The starting design is a nanobody set against a metallopeptidase family protein. Its structures are predictions, and every verdict on binding is computed from them rather than measured.

Target: MFPVSRERFEAAVMQAIEAIPAEFQPYLEDIHFLVADDSGLRLFGLYEGAGVLAETNLPPRITLFKDTHEHFAESWQELETQVRRTLEHEIGHHFQMGEQELPH

Starting binder: DVQLVESGGGLVQAGGSLGLSCAASGTTDGNVRMGWYRQAPGKQREMVATSSTTSENVYADSAKGRFTISRDNAKNTVYLQMNSLKPEDTAVYYCNYKQVGASGELEEYWGQGTQVTVSS

The two are predicted to dock like this:
């Protein structure tokens, strides 16, 4: 377990978003990035949306769960690395079209 | 499910050495973290050393310079070499296995523990 402040965790998330290559950044503009605690669900992240090409009134949301990352990591480097991997994974859902299996 | 088989505990005199091993079965490919935690009587469980497929090994301050974690990825086995043992290293040592599950969840497994006793 490697506990961090909410502010430090949020900074790691923002840094990971900024590290995404510039050619992809326009496709991320509509995504709402959220941080939440996740006591009892043990999820790293959650994508809620219909994909990048979908025409909908519902903006996509990606939530990263602070408690799960803290429990997984034993150092700052490990926590920061896992935040990047979680973010990339959830953004992957956004780029997949027509995925009716995506979480609600 | 993942099953963990620990071995190598025992009784040793202060200044001595022990090696622990933990073999994992029922595992999946991916980012995996294995390590050793310990719990002395009346104390909270604490990290000793951890190894992952993607990051540097991590050591508790009490273990640095005396203990070495190593990993055999082909066997899904982690080892802890403990040198210069002290009475305060007396504890139950637990193997821990963590991975990211297929649905993005944290999966965590613990061994049953092996006793390490260091006499003065």
């Amino acid at each position: 377990m490697f506990p961090v402040s909410r502010e430090r965790f949020e900074a790691a998330v923002m840094q990971a978003i900024e590290a995404i290559p510039a050619e992809f950044q326009p496709y991320l503009e509509d995504i709402h990035f959220l941080v939440a605690d996740d006591s009892g669900l043990r999820l790293f992240g959650l994508y809620e949306g219909a994909g990048v090409l979908a025409e909908t009134n519902l903006p996509p949301r990606i939530t990263l769960f602070k408690d799960t990352h803290e429990h997984f990591a034993e150092s700052w480097q490990e926590l920061e690395t896992q935040v990047r991997r979680t973010l990339e994974h959830e953004i992957g859902h956004h780029f997949q079209m027509g995925e009716q299996e995506l979480p609600h | 499910d993942v099953q963990l088989v620990e071995s190598g505990g025992g009784l040793v005199q202060a200044g001595g050495s022990l090696g622990l091993s933990c073999a994992a079965s029922g595992t999946t490919d991916g980012n995996v973290r294995m390590g050793w935690y310990r719990q002395a009587p009346g104390k909270q469980r604490e990290m000793v050393a951890t190894s992952s497929t993607t990051s540097e090994n991590v050591y508790a301050d009490s273990a640095k310079g005396r203990f070495t974690i190593s990993r055999d990825n082909a066997k899904n086995t982690v080892y802890l070499q403990m040198n210069s043992l002290k009475p305060e290293d007396t504890a139950v040592y637990y193997c821990n296995y963590k991975q990211v599950g297929a649905s993005g969840e944290l999966e965590e497994y613990w061994g049953q523990g092996t006793q390490v006793t260091v006499s003065s």

Numbering runs sequentially along each chain, not by an antibody scheme. The binder's CDR3 lies along a target loop, with G104 and L106 making backbone hydrogen bonds to target F44 and R42. Binder L106 also rests on target H71 and F72, in a helix. Binder R33, K98 and E108 form salt bridges with target E78, E74 and R42, respectively. Each mutant is compared with its parent, the best design so far.

## Mutant 1

What follows from N to L at position 31, T to E at 54, G to F at 104 and E to Q at 105? N31 contacts target F72, Q82 and R85, G104 bonds to the target backbone, and the others only graze the target.

Result: Predicted binding is improved, and this becomes the parent. F104 keeps the backbone bond and packs against target F44, R85, T86 and H89. Q105 meets target L43, while L31 retains only F72. The ring probably covers surface that glycine left bare, though no change is isolated.

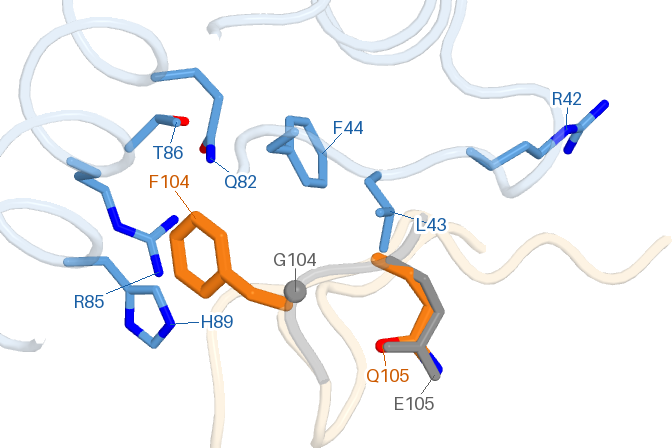
G to F at 104 and E to Q at 105 near target L43, F44 and H89, with old side chains gray, new ones orange and the target blue. Here and below, any dashes link polar atoms that lie close in one sampled model; the description keeps to bonds found in a majority of the models.

## Mutant 2

How about R to W at position 33, V to Q at 58, Q to D at 105 and E to I at 108? R33 and E108 pair with target E78 and R42; V58 and Q105 touch target E74 and L43.

Result: The modelled interaction gets much weaker. W33 touches only target F72, and I108 just brushes R42. Losing both salt bridges is a likely cause.

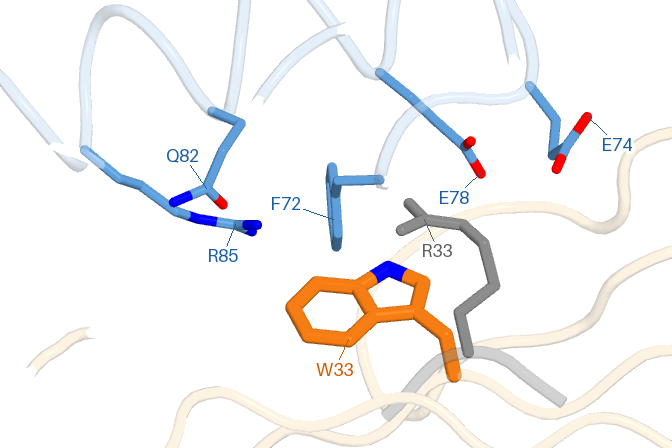
R to W at 33, near target F72 and E78.

## Mutant 3

Do G to T at position 101 and E to L at 107 matter? Neither old residue has a steady target contact.

Result: This is a better predicted binder and the new parent. The new residues make no steady contact either, but binder K98 gains target H71, and Q105 bonds to the backbone of target L41. The effect may be indirect, through the shape of CDR3.

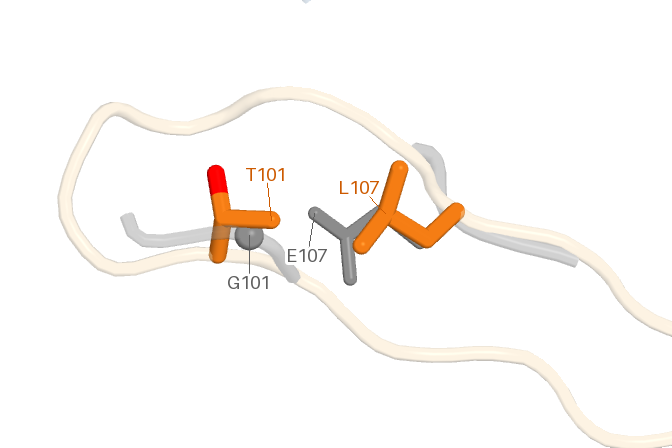
G to T at 101 and E to L at 107, with no target residue close enough to draw.

## Mutant 4

What about R to F at position 33, V to E at 100, F to Q at 104 and E to Y at 108? R33 and E108 make salt bridges, while V100 and F104 both touch target F44.

Result: Predicted binding is sharply reduced, and no reliable pose emerges. Removing charge pairs and nonpolar packing together may be too much.

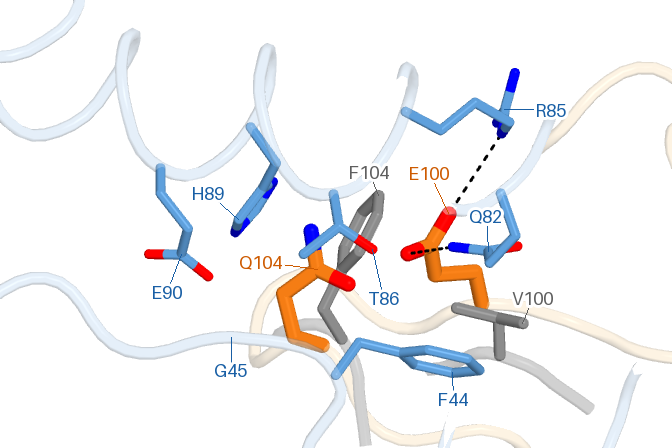
F to Q at 104 and V to E at 100, near target F44 and R85.

## Mutant 5

What comes of L to M at position 31, S to H at 55, V to W at 58 and F to T at 104? The old residues contact target F72, E78, E74 and the patch around F44, respectively.

Result: This is a far poorer predicted binder. H55 loses target E78, and W58 shifts to S75. T104 adds hydrogen bonds to target G45 and E90 but stops packing against F44, R85 and T86. The new bonds may not repay the ring's lost coverage.

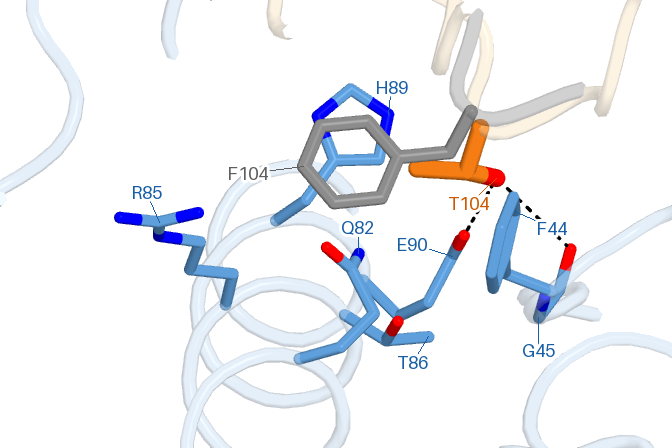
F to T at 104, near target F44, G45 and E90.

## Mutant 6

How do L to Y at position 31 and E to L at 54 fare? L31 rests on target F72, and E54 now forms a salt bridge with target R85.

Result: The modelled interaction gets weaker. Both new side chains lie against target R85, which apparently does not replace the charge pair and the F72 contact.

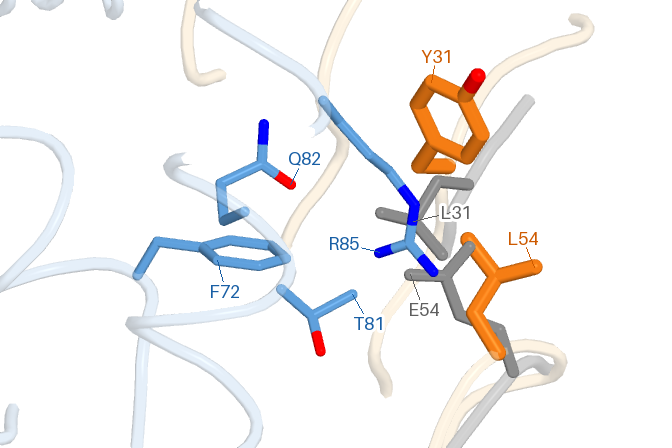
L to Y at 31 and E to L at 54, near target F72 and R85.

## Mutant 7

What happens with R to H at position 33, V to T at 58, V to R at 100 and F to I at 104? R33 pairs with target E78, V58 touches target E74, and V100 and F104 share target F44.

Result: Predicted binding is greatly reduced. H33 holds target E78 by a hydrogen bond in place of the salt bridge, and I104 loses R85 and T86. R100 bonds to target Q82 but sits close to R85, where like charges probably repel.

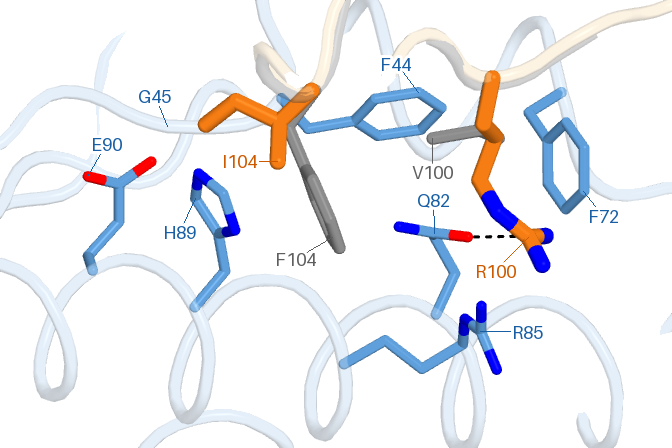
F to I at 104 and V to R at 100, near target F44, Q82 and R85.

## Mutant 8

What do L to D at position 31 and V to H at 58 do? The old residues pack against target F72 and E74, respectively.

Result: The mutant is a poorer predicted binder. H58 bonds to target E78, but D31 has no steady partner, and binder E54 loses its salt bridge. Aspartate seems ill suited to the aromatic F72.

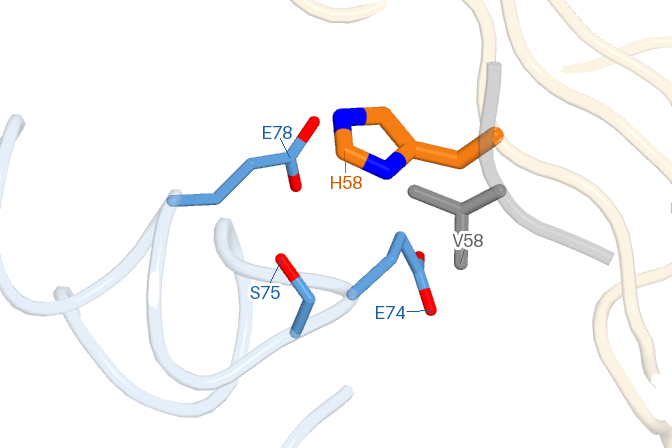
V to H at 58, near target E74 and E78.

## Mutant 9

How about L to I at position 31, T to E at 50 and E to D at 54? L31 touches target F72, T50 skims target E74 and E78, and E54 pairs with target R85.

Result: The modelled interaction gets far weaker, with no dependable pose. E50 would put a negative charge near two target glutamates, a plausible cause.

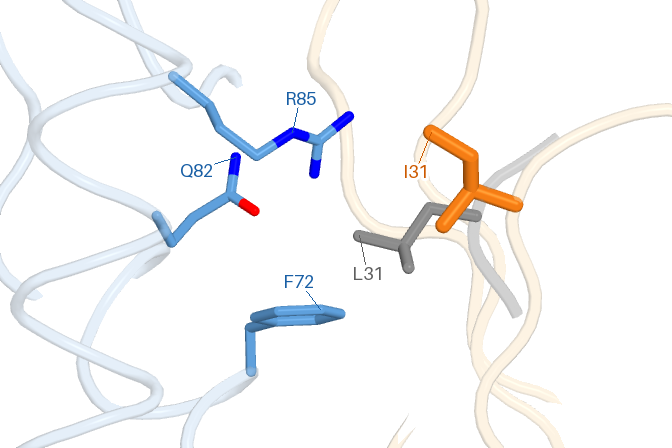
L to I at 31, overlaid on the parent's pose near target F72 and R85.

## Mutant 10

What follows from V to I at position 58 and A to G at 102? V58 rests on target E74, and A102 grazes target H89.

Result: Predicted binding is essentially unchanged, so the parent stays. I58 also reaches target E78, and G102 still grazes H89. Both sites seem to tolerate these small changes.

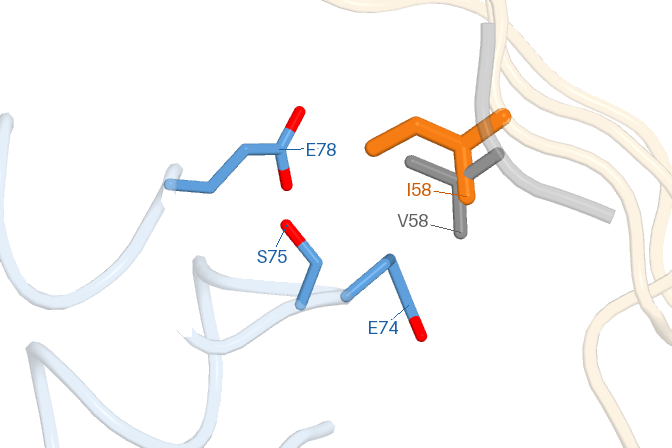
V to I at 58, near target E74 and E78.

## Mutant 11

What about E to M at position 54, A to P at 102, S to L at 103 and F to V at 104? E54 pairs with target R85, A102 and S103 brush target H89, and F104 packs against both.

Result: This is a much poorer predicted binder, and its placement is uncertain. The charge pair and the ring are gone, and proline may also distort the loop.

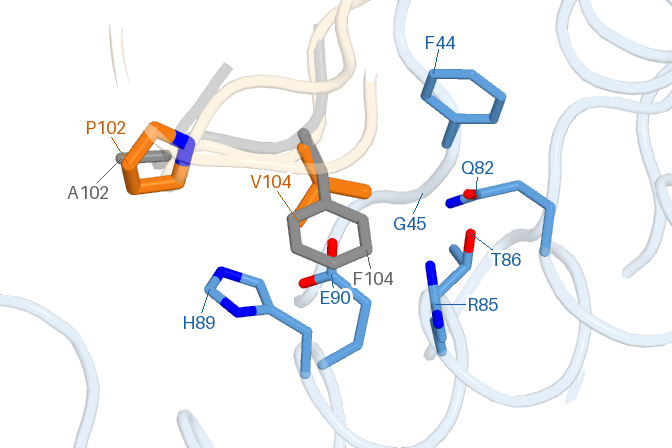
F to V at 104 and A to P at 102, near target F44 and H89.

## Mutant 12

Do V to I at position 32, S to T at 52 and E to N at 56 matter? Only E56 touches the target, lightly, at E78.

Result: The modelled interaction gets stronger, making this the parent. N56 packs against target E78 and hydrogen-bonds to it, while I32 and T52 make no steady contact. Replacing an acid next to an acid with a neutral donor probably helps, even though binder K98 loses its salt bridge to target E74.

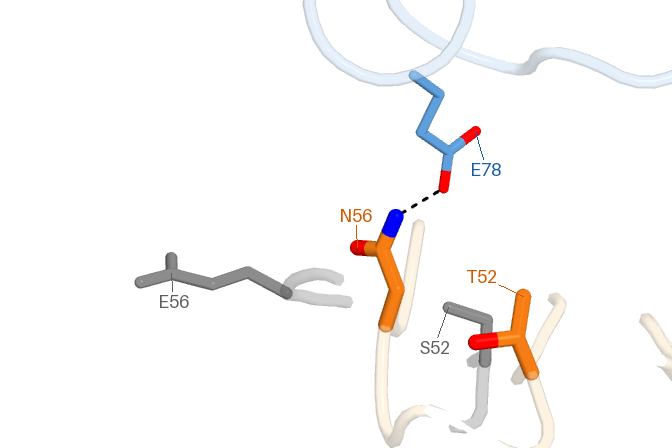
E to N at 56 and S to T at 52, near target E78.

## Mutant 13

What comes of L to V at position 106 and E to Q at 108? L106 nestles among target F44, T68, H71 and F72; E108 holds target R42 and H71.

Result: Predicted binding is greatly reduced, leaving no trustworthy pose. Valine may be too short for this site, and glutamine cannot form the salt bridge.

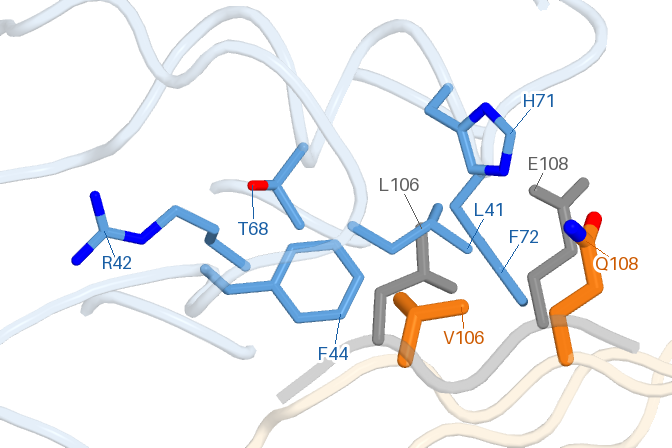
L to V at 106 and E to Q at 108, near target R42, H71 and F72.

## Mutant 14

How do V to A at position 58, K to R at 98, S to Q at 103 and L to D at 106 fare? V58 touches target E74, S103 skims target H89, and K98 and L106 share target H71 and F72.

Result: The mutant is a far poorer predicted binder, without a settled pose. Burying aspartate among the target's rings is a likely penalty.

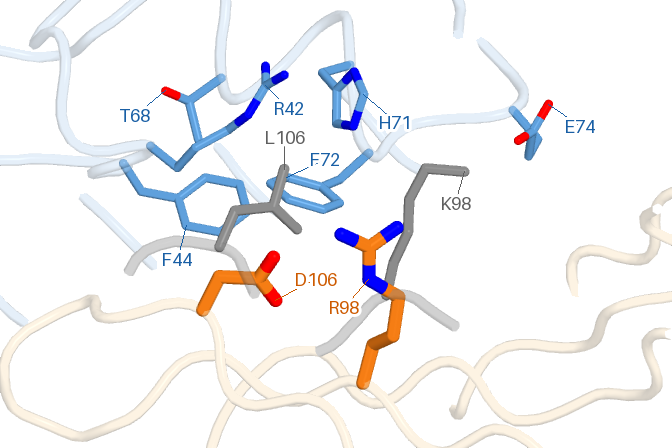
L to D at 106 and K to R at 98, near target F44, H71 and F72.

## Mutant 15

What happens with N to L at position 56, K to T at 98, S to D at 103 and L to F at 106? N56 bonds to target E78, S103 grazes target H89, and K98 and L106 contact target H71 and F72.

Result: The modelled interaction gets much weaker. L56 loses the hydrogen bond, T98 hardly reaches target F72, and F106 loses target T68. Binder E108 loses its salt bridge too, perhaps displaced by the larger ring.

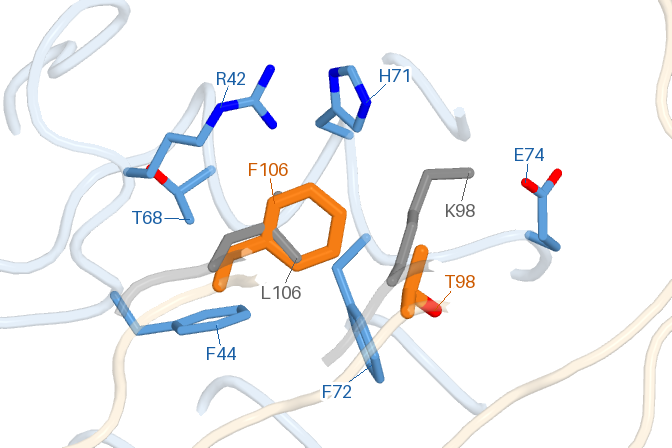
L to F at 106 and K to T at 98, near target R42, T68 and F72.

## Mutant 16

How about K to V at position 98 and V to Y at 100? Both old residues touch target F72, with K98 also on H71 and V100 on F44.

Result: Predicted binding is steeply reduced, and the pose is unreliable. Valine may lack lysine's reach, or tyrosine may crowd the site.

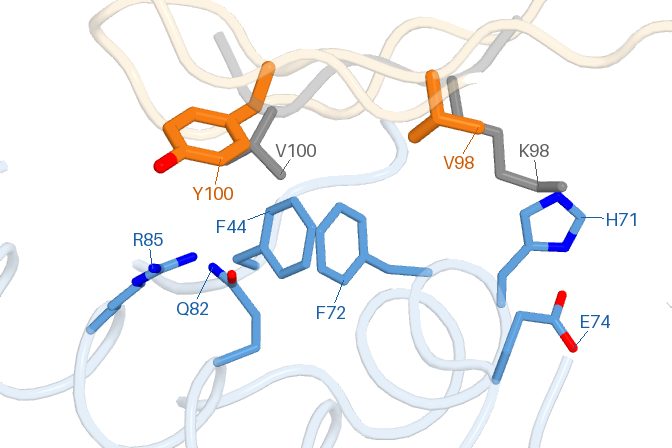
V to Y at 100 and K to V at 98, near target F44, H71 and F72.

## Mutant 17

What do R to T at position 33, E to D at 54 and L to F at 106 do? R33 and E54 pair with target E78 and R85, and L106 sits against target F44 and F72.

Result: This is a much poorer predicted binder, with no convincing placement. Threonine cannot keep arginine's salt bridge, and the other changes may add to the cost.

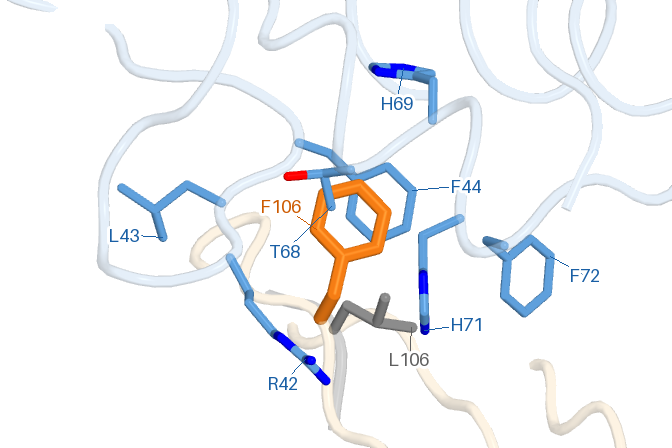
L to F at 106, overlaid on the parent's pose near target F44, H71 and F72.

## Mutant 18

What follows from V to D at position 100, S to I at 103, F to L at 104 and E to D at 108? V100 and F104 touch target F44, S103 brushes target H89, and E108 pairs with target R42.

Result: The modelled interaction gets far weaker, and no firm pose is found. D100 brings charge to a nonpolar contact, and the shorter D108 may miss its partner.

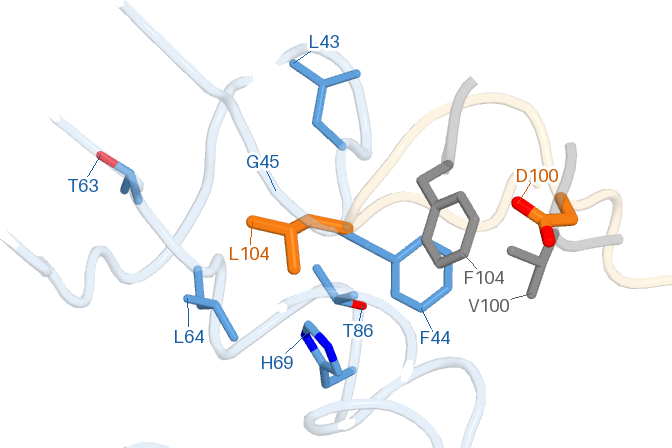
F to L at 104 and V to D at 100, overlaid on the parent's pose near target L43 and F44.

## What the target wants

The best design is mutant 12, which also carries the changes of mutants 1 and 3. It is a far better predicted binder than the start, with a confidently modelled interface.

Final binder: DVQLVESGGGLVQAGGSLGLSCAASGTTDGLIRMGWYRQAPGKQREMVATSTTESNNVYADSAKGRFTISRDNAKNTVYLQMNSLKPEDTAVYYCNYKQVTASFQLLEYWGQGTQVTVSS

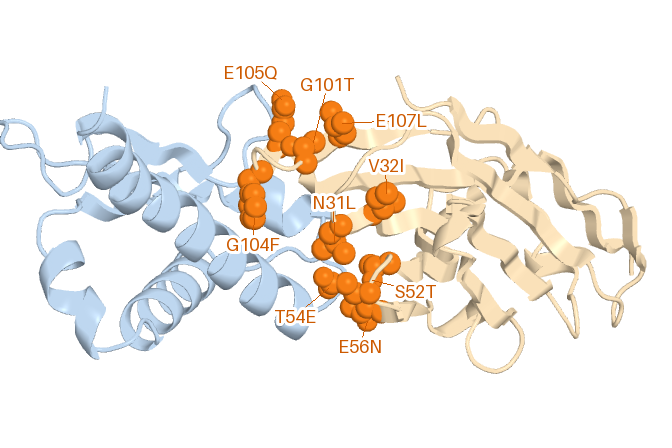
The final complex, target pale blue and binder pale orange, with side chains that differ from the start as orange spheres.

Because changes come in groups, each position's role is inferred. The predictions favor a nonpolar core on target F44 and F72: leucine at binder positions 31 and 106, a compact valine at 100 and an aromatic ring at 104, backed by the long side chain of K98. Backbone bonds from binder 104 and 106 hold the target loop.

Around that core, they favor binder R33 and a neutral N56 facing target E78, binder E54 facing target R85, and binder E108 facing target R42. They disfavor charges in the nonpolar core, like charges side by side, resizing binder L106, shrinking F104 and giving up these salt bridges.